# Minibinder substitutions against a Bacteroides specificity-domain protein

The target was a type I restriction modification DNA specificity domain-containing protein from Bacteroides.

Target sequence: MSKLKELIQKHCPNGVKYKKLGDFCEIKTGKGITKSDATLGGTYPIISGGQSPMGYYHTFNREANTVTISRVGAYAGFVNYIKELFYLNDKCFSVIPTSEKVSTLFLFYVLKNMESKIKELQSEGGVPTINTTKVSNIEIPLPPFEIQEEVVRILEHFTKLQTELQTELQTRKEQYEYYRNELLSFQKITEE

Starting binder sequence: LSEDFIRAMLKVLLRMIENPPEFSPEKARKEFEKIMEEMGGDYDREEVEEMVEEFLEFLEEDEE

Every structure and outcome described here was predicted by computation, and none was measured.

## 1. Binder position 2

Ser2→Gly left predicted affinity essentially unchanged. Both serine and glycine only grazed target Gln162, suggesting that the hydroxyl contributed little. The starting design remained the template, the best design so far.

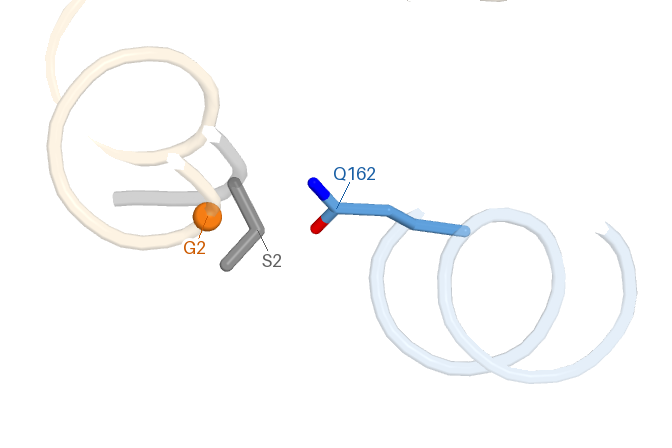
Ser2→Gly near target Gln162, with the old side chain in gray, the new one in orange and target residues in blue. The close-ups each come from a single predicted structure, whose polar contacts are dashed; the text follows the consensus of the predictions, so the two can differ.

## 2. Binder positions 59 and 62

With Leu59→His and Asp62→Phe, predicted affinity fell. In helix 3, Leu59 had formed a backbone hydrogen bond to target Ser2, whereas histidine rested against target Ser2 and Lys5. Phe62, in the tail, only brushed target Met1 and Lys3. The lost bond or a poorly buried aromatic ring may have been responsible. Neither substitution was kept.

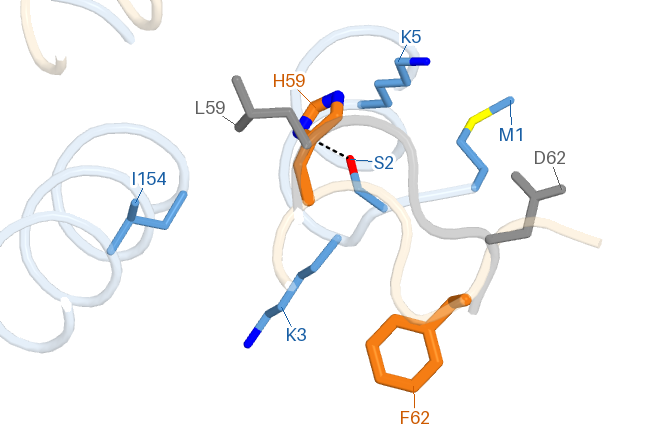
Leu59→His and Asp62→Phe with target Met1, Ser2, Lys3, Lys5 and Ile154.

## 3. Binder positions 13, 47 and 54

Leu13→Ile, Glu47→Val and Glu54→Asp together made no appreciable difference to predicted affinity. In helix 1, Ile13 retained target Ile154 and exchanged Leu155 for Leu4 and Val151, so its partners remained hydrophobic. In helix 3, Val47 settled against target Leu165 and Leu169, and Asp54 against Phe158, where the glutamates had made only slight contact. The template stayed as it was.

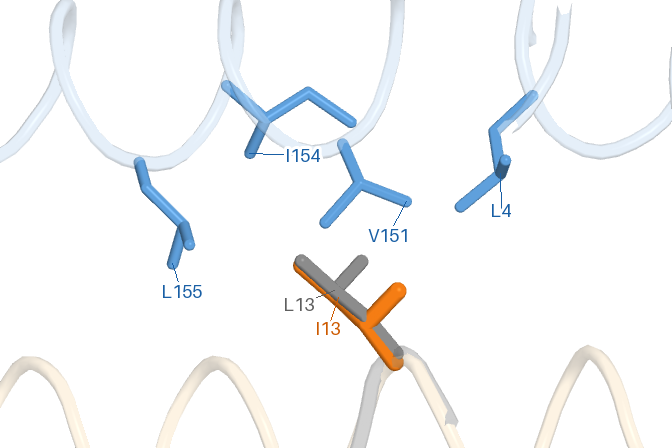
Leu13→Ile among target Leu4, Val151, Ile154 and Leu155.

## 4. Binder position 17

Ile17→Ala was predicted to destabilize the complex. Isoleucine had reached from helix 1 to target Ile8, Val16 and Ile147, but alanine reached only Ile8, probably leaving a hydrophobic pocket underfilled. The salt bridge from binder Glu60 to target Lys5 also disappeared. Ile17 was retained.

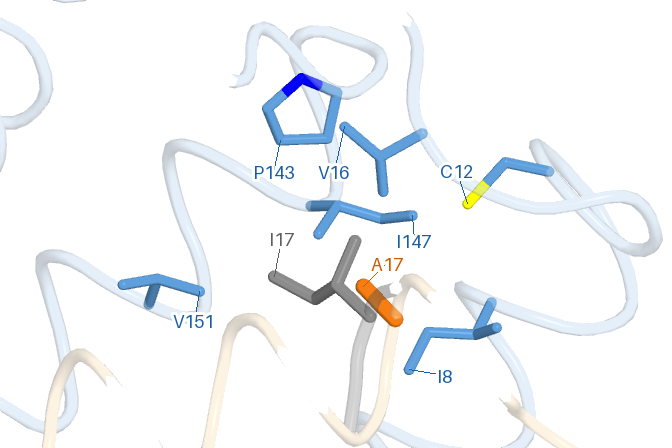
Ile17→Ala beside target Ile8, Val16 and Ile147.

## 5. Binder positions 11, 23, 55 and 60

Predicted affinity dropped with Lys11→Glu, Phe23→Leu, Phe55→Leu and Glu60→Lys. Glu11 gained a hydrogen bond to target Asn113, and Leu23 skimmed target Lys5. However, Leu55 kept target Phe158 while losing Ile154, and the charge reversal at binder position 60 removed the salt bridge to target Lys5. These losses may have outweighed the new bond, and the set was discarded.

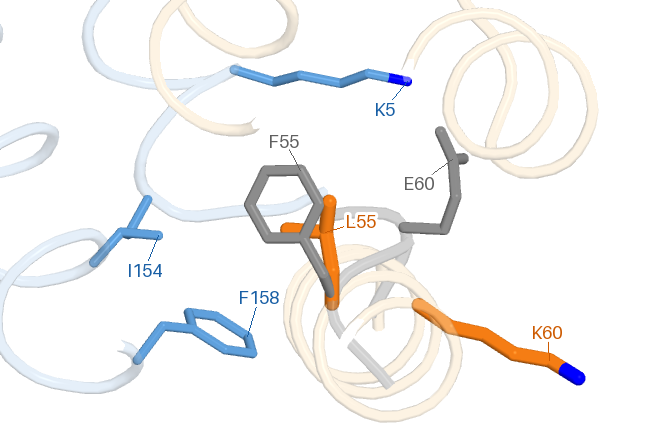
Phe55→Leu and Glu60→Lys with target Lys5, Ile154 and Phe158.

## 6. Binder positions 9, 16, 54 and 63

Met9→Phe, Met16→Leu, Glu54→Ala and Glu63→Asn raised predicted affinity. Phe9 gave up target Leu155 but set an aromatic ring against Phe158. Leu16 kept target Leu4 and traded Lys5 for the nonpolar Ile8. Ala54 only grazed target Phe158, while Asn63 removed a negative charge near target Glu6. Binder Phe58 also gained target Arg153 and His157.

Better hydrophobic matching and less repulsion were plausible causes. Binder Glu60's salt bridge and Phe55's contact with target Ile154 were lost here too, so neither appeared essential. This variant became the template.

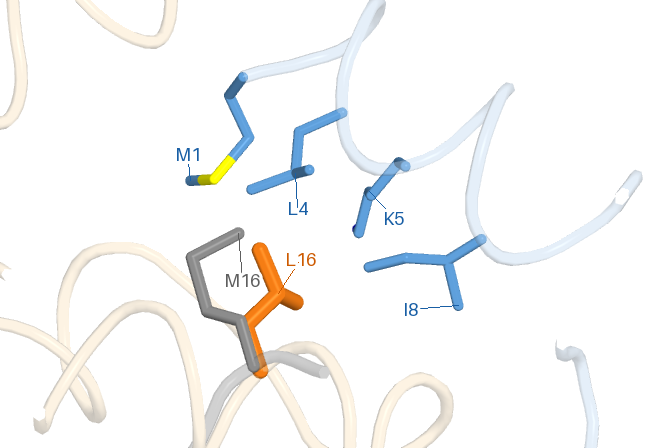
Met16→Leu beside target Leu4, Lys5 and Ile8.

## 7. Binder positions 10 and 55

Leu10→Asp with Phe55→Ser was predicted to destabilize the complex severely, and no reliable binding arrangement emerged. Leu10 had nestled among target Tyr109, Val110, Asn113 and Leu155, and Phe55 had lain against target Phe158. Burying a carboxylate and removing an aromatic ring were both likely to be costly. The template was unchanged.

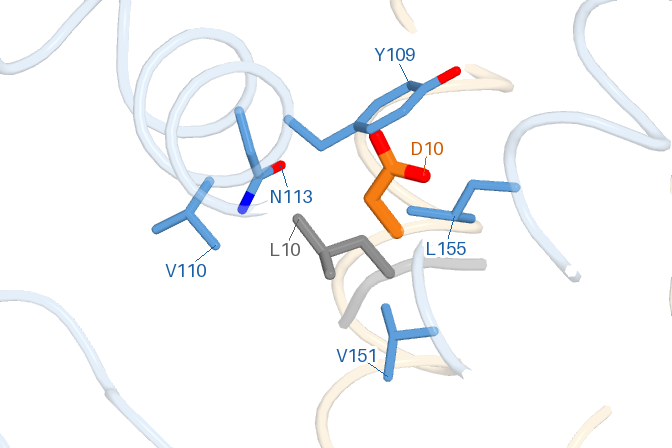
Leu10→Asp, overlaid on the earlier design's pose, among target Tyr109, Val110, Asn113 and Leu155.

## 8. Binder position 27

Predicted affinity rose with Lys27→Arg. Neither side chain, in helix 2, had a lasting contact with the target, so direct contacts did not explain the gain. In the nearby binder loop, Pro20 gained target Pro13 and Gly15, and Phe23 gained target Leu4, while binder Leu16 drew away from target Leu4 and Ile8. The effect may have been indirect. Arg27 joined the template.

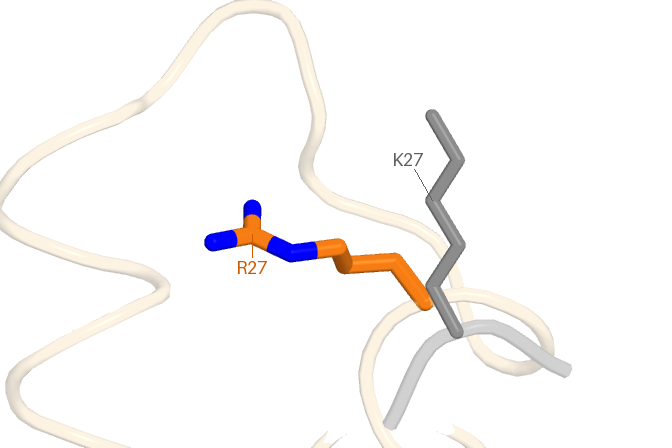
Lys27→Arg, with no target residue close enough to be drawn.

## 9. Binder positions 17, 58, 59 and 64

Ile17→Phe, Phe58→Arg, Leu59→Ser and Glu64→Val sent predicted affinity sharply down, leaving the binder's placement uncertain. Phenylalanine may have been too bulky for the pocket formed by target Leu4, Ile8, Val16 and Ile147. Arginine replaced a ring that had lain along target Arg153, Ile154, His157 and Phe158, risking charge repulsion. Serine shortened a side chain that had met target Leu4, while position 64 had been peripheral. None was adopted.

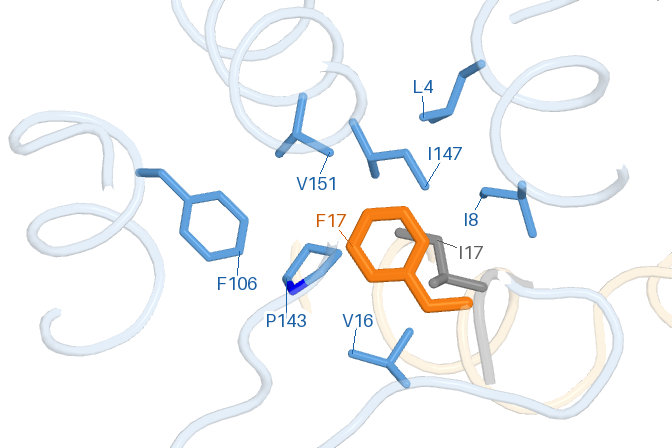
Ile17→Phe among target Leu4, Ile8, Val16 and Ile147.

## 10. Binder positions 7, 16, 18 and 23

A large fall in predicted affinity followed Arg7→Val, Leu16→Phe, Glu18→Asp and Phe23→Trp. Val7 still met target Asn113, and position 16 remained marginal. The shorter Asp18 kept target Val16 but lost Tyr18, hydrogen bond included. Trp23 kept target Lys5 but lost Leu4 and Ile8, and binder Pro20 left target Pro13 and Gly15. The end of helix 1 and its adjoining loop appeared to have loosened, and the template was retained.

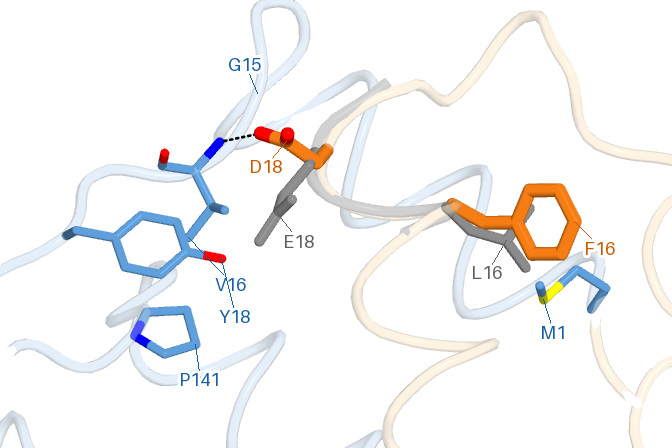
Glu18→Asp and Leu16→Phe with target Gly15, Val16, Tyr18 and Pro141.

## 11. Binder positions 9, 54, 58 and 59

Phe9→Glu, Ala54→Gly, Phe58→Lys and Leu59→Gly were predicted to destabilize the complex greatly, with no dependable model of the bound state. Charged side chains replaced rings that had covered target Phe158. The glycines may also have weakened helix 3, and Gly59 had no side chain to offer target Leu4. The set was dropped.

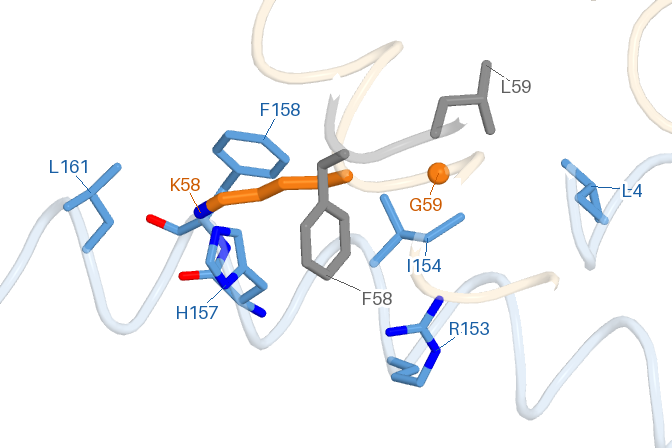
Phe58→Lys and Leu59→Gly, overlaid on the earlier design's pose, with target Leu4, Arg153, Ile154, His157 and Phe158.

## 12. Binder positions 51 and 64

Met51→Gln and Glu64→Gln were predicted to stabilize the complex. The old residues had merely brushed target Phe158 and Met1, respectively, and neither glutamine held a persistent contact. Binder Phe23 gained a backbone hydrogen bond to target Lys5, but the contacts did not reveal how the substitutions helped. Both were carried forward.

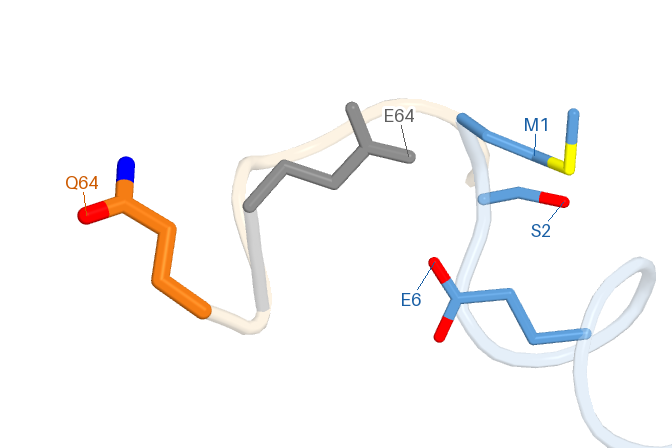
Glu64→Gln near target Met1, Ser2 and Glu6.

## 13. Binder positions 11, 15 and 33

Lys11→Asn, Arg15→Phe and Glu33→Tyr increased predicted affinity. Asn11 preserved the hydrogen bond that lysine had made to target Asn113 in the template, while positions 15 and 33 had no stable target contact before or after. Binder Arg7 gained a hydrogen bond to the backbone of target Asn113, and binder Leu13 gained target Val151. Helix 1 may have seated more closely, though no single substitution could be credited. This variant became the template.

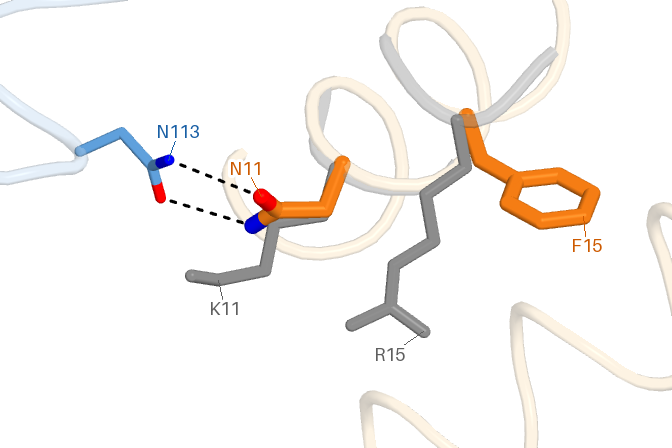
Lys11→Asn and Arg15→Phe with target Asn113.

## 14. Binder position 13

Leu13→Gln alone lowered predicted affinity steeply, and the binder could no longer be placed with confidence. Leucine had sat against target Val151, Ile154 and Leu155, whose side chains could not satisfy an amide's hydrogen bonds. Since isoleucine was tolerated in step 3, nonpolar character probably mattered more than exact shape. Leu13 stayed.

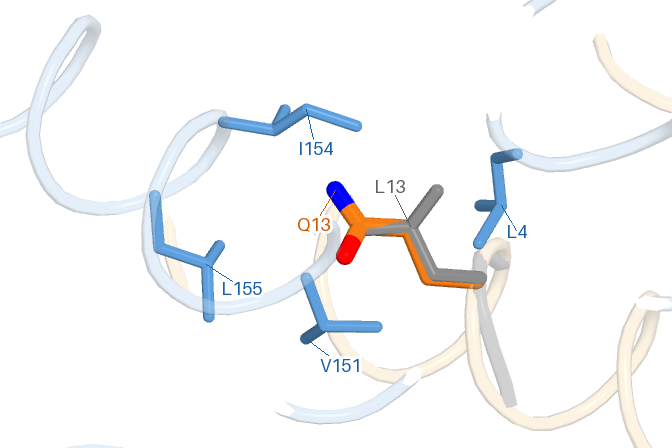
Leu13→Gln among target Leu4, Val151, Ile154 and Leu155.

## 15. Binder positions 14, 23, 62 and 63

Under Leu14→Ala, Phe23→Met, Asp62→Met and Asn63→His, predicted affinity fell far, and no trustworthy complex was obtained. Leu14 had covered target Pro141, and Phe23 had spanned target Ser2, Leu4, Lys5 and Ile8. In the tail, Asn63 had met target Lys3, while Asp62 had no regular partner. Losing hydrophobic bulk at position 14 or the rigid ring at 23 seemed the likeliest cause. The set was not kept.

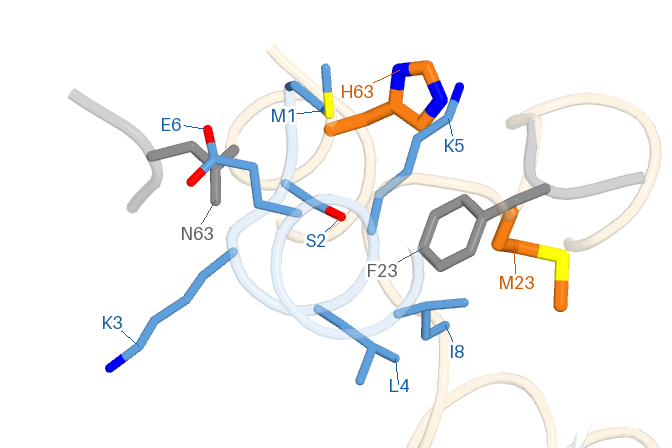
Asn63→His and Phe23→Met, overlaid on the earlier design's pose, with target Ser2, Lys3, Leu4, Lys5 and Ile8.

## The final design and the target's preferences

The best design came from step 13 and combined the substitutions of steps 6, 8, 12 and 13. Its predicted affinity was far above that of the start, and its interface was modelled with confidence.

Final binder sequence: LSEDFIRAFLNVLLFLIENPPEFSPERARKEFYKIMEEMGGDYDREEVEEQVEAFLEFLEEDNQ

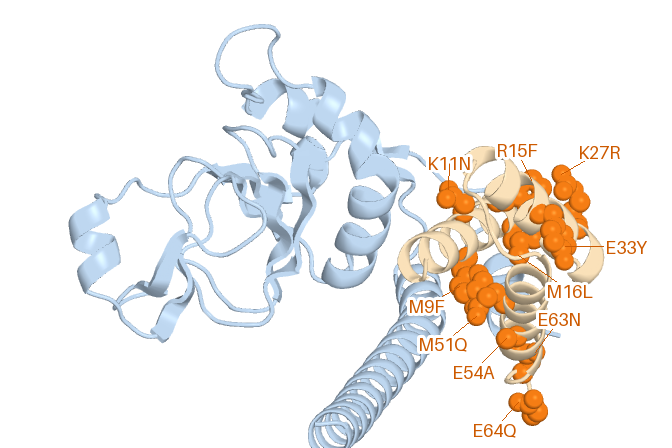
The final complex, with the target in pale blue, the binder in pale orange and side chains that differ from the start as orange spheres.

The predictions favored a hydrophobic face on binder helix 1. Leu10 met target Tyr109, Val110 and Leu155; Leu13 met target Val151, Ile154 and Leu155; Leu14 covered target Pro141; and Ile17 filled the pocket of target Leu4, Ile8, Val16 and Ile147. Single substitutions gave the firmest evidence, arguing for a nonpolar side chain at 13 and more bulk than alanine at 17.

Grouped substitutions pointed to aromatic rings at binder positions 9, 55 and 58 around target Phe158. They also supported binder Phe23, with Pro20 and Leu59, against the target's N-terminal region. At the edges, the favored design had hydrogen bonds from binder Arg7 and Asn11 to target Asn113, and from binder Glu18, long enough to reach, to target Tyr18. Neutral amides at binder positions 63 and 64 accompanied predicted gains.

The predictions argued against polar or charged residues on the hydrophobic face and against truncating its side chains. Less certainly, they disfavored larger rings at binder positions 17 and 23 and glycines in helix 3.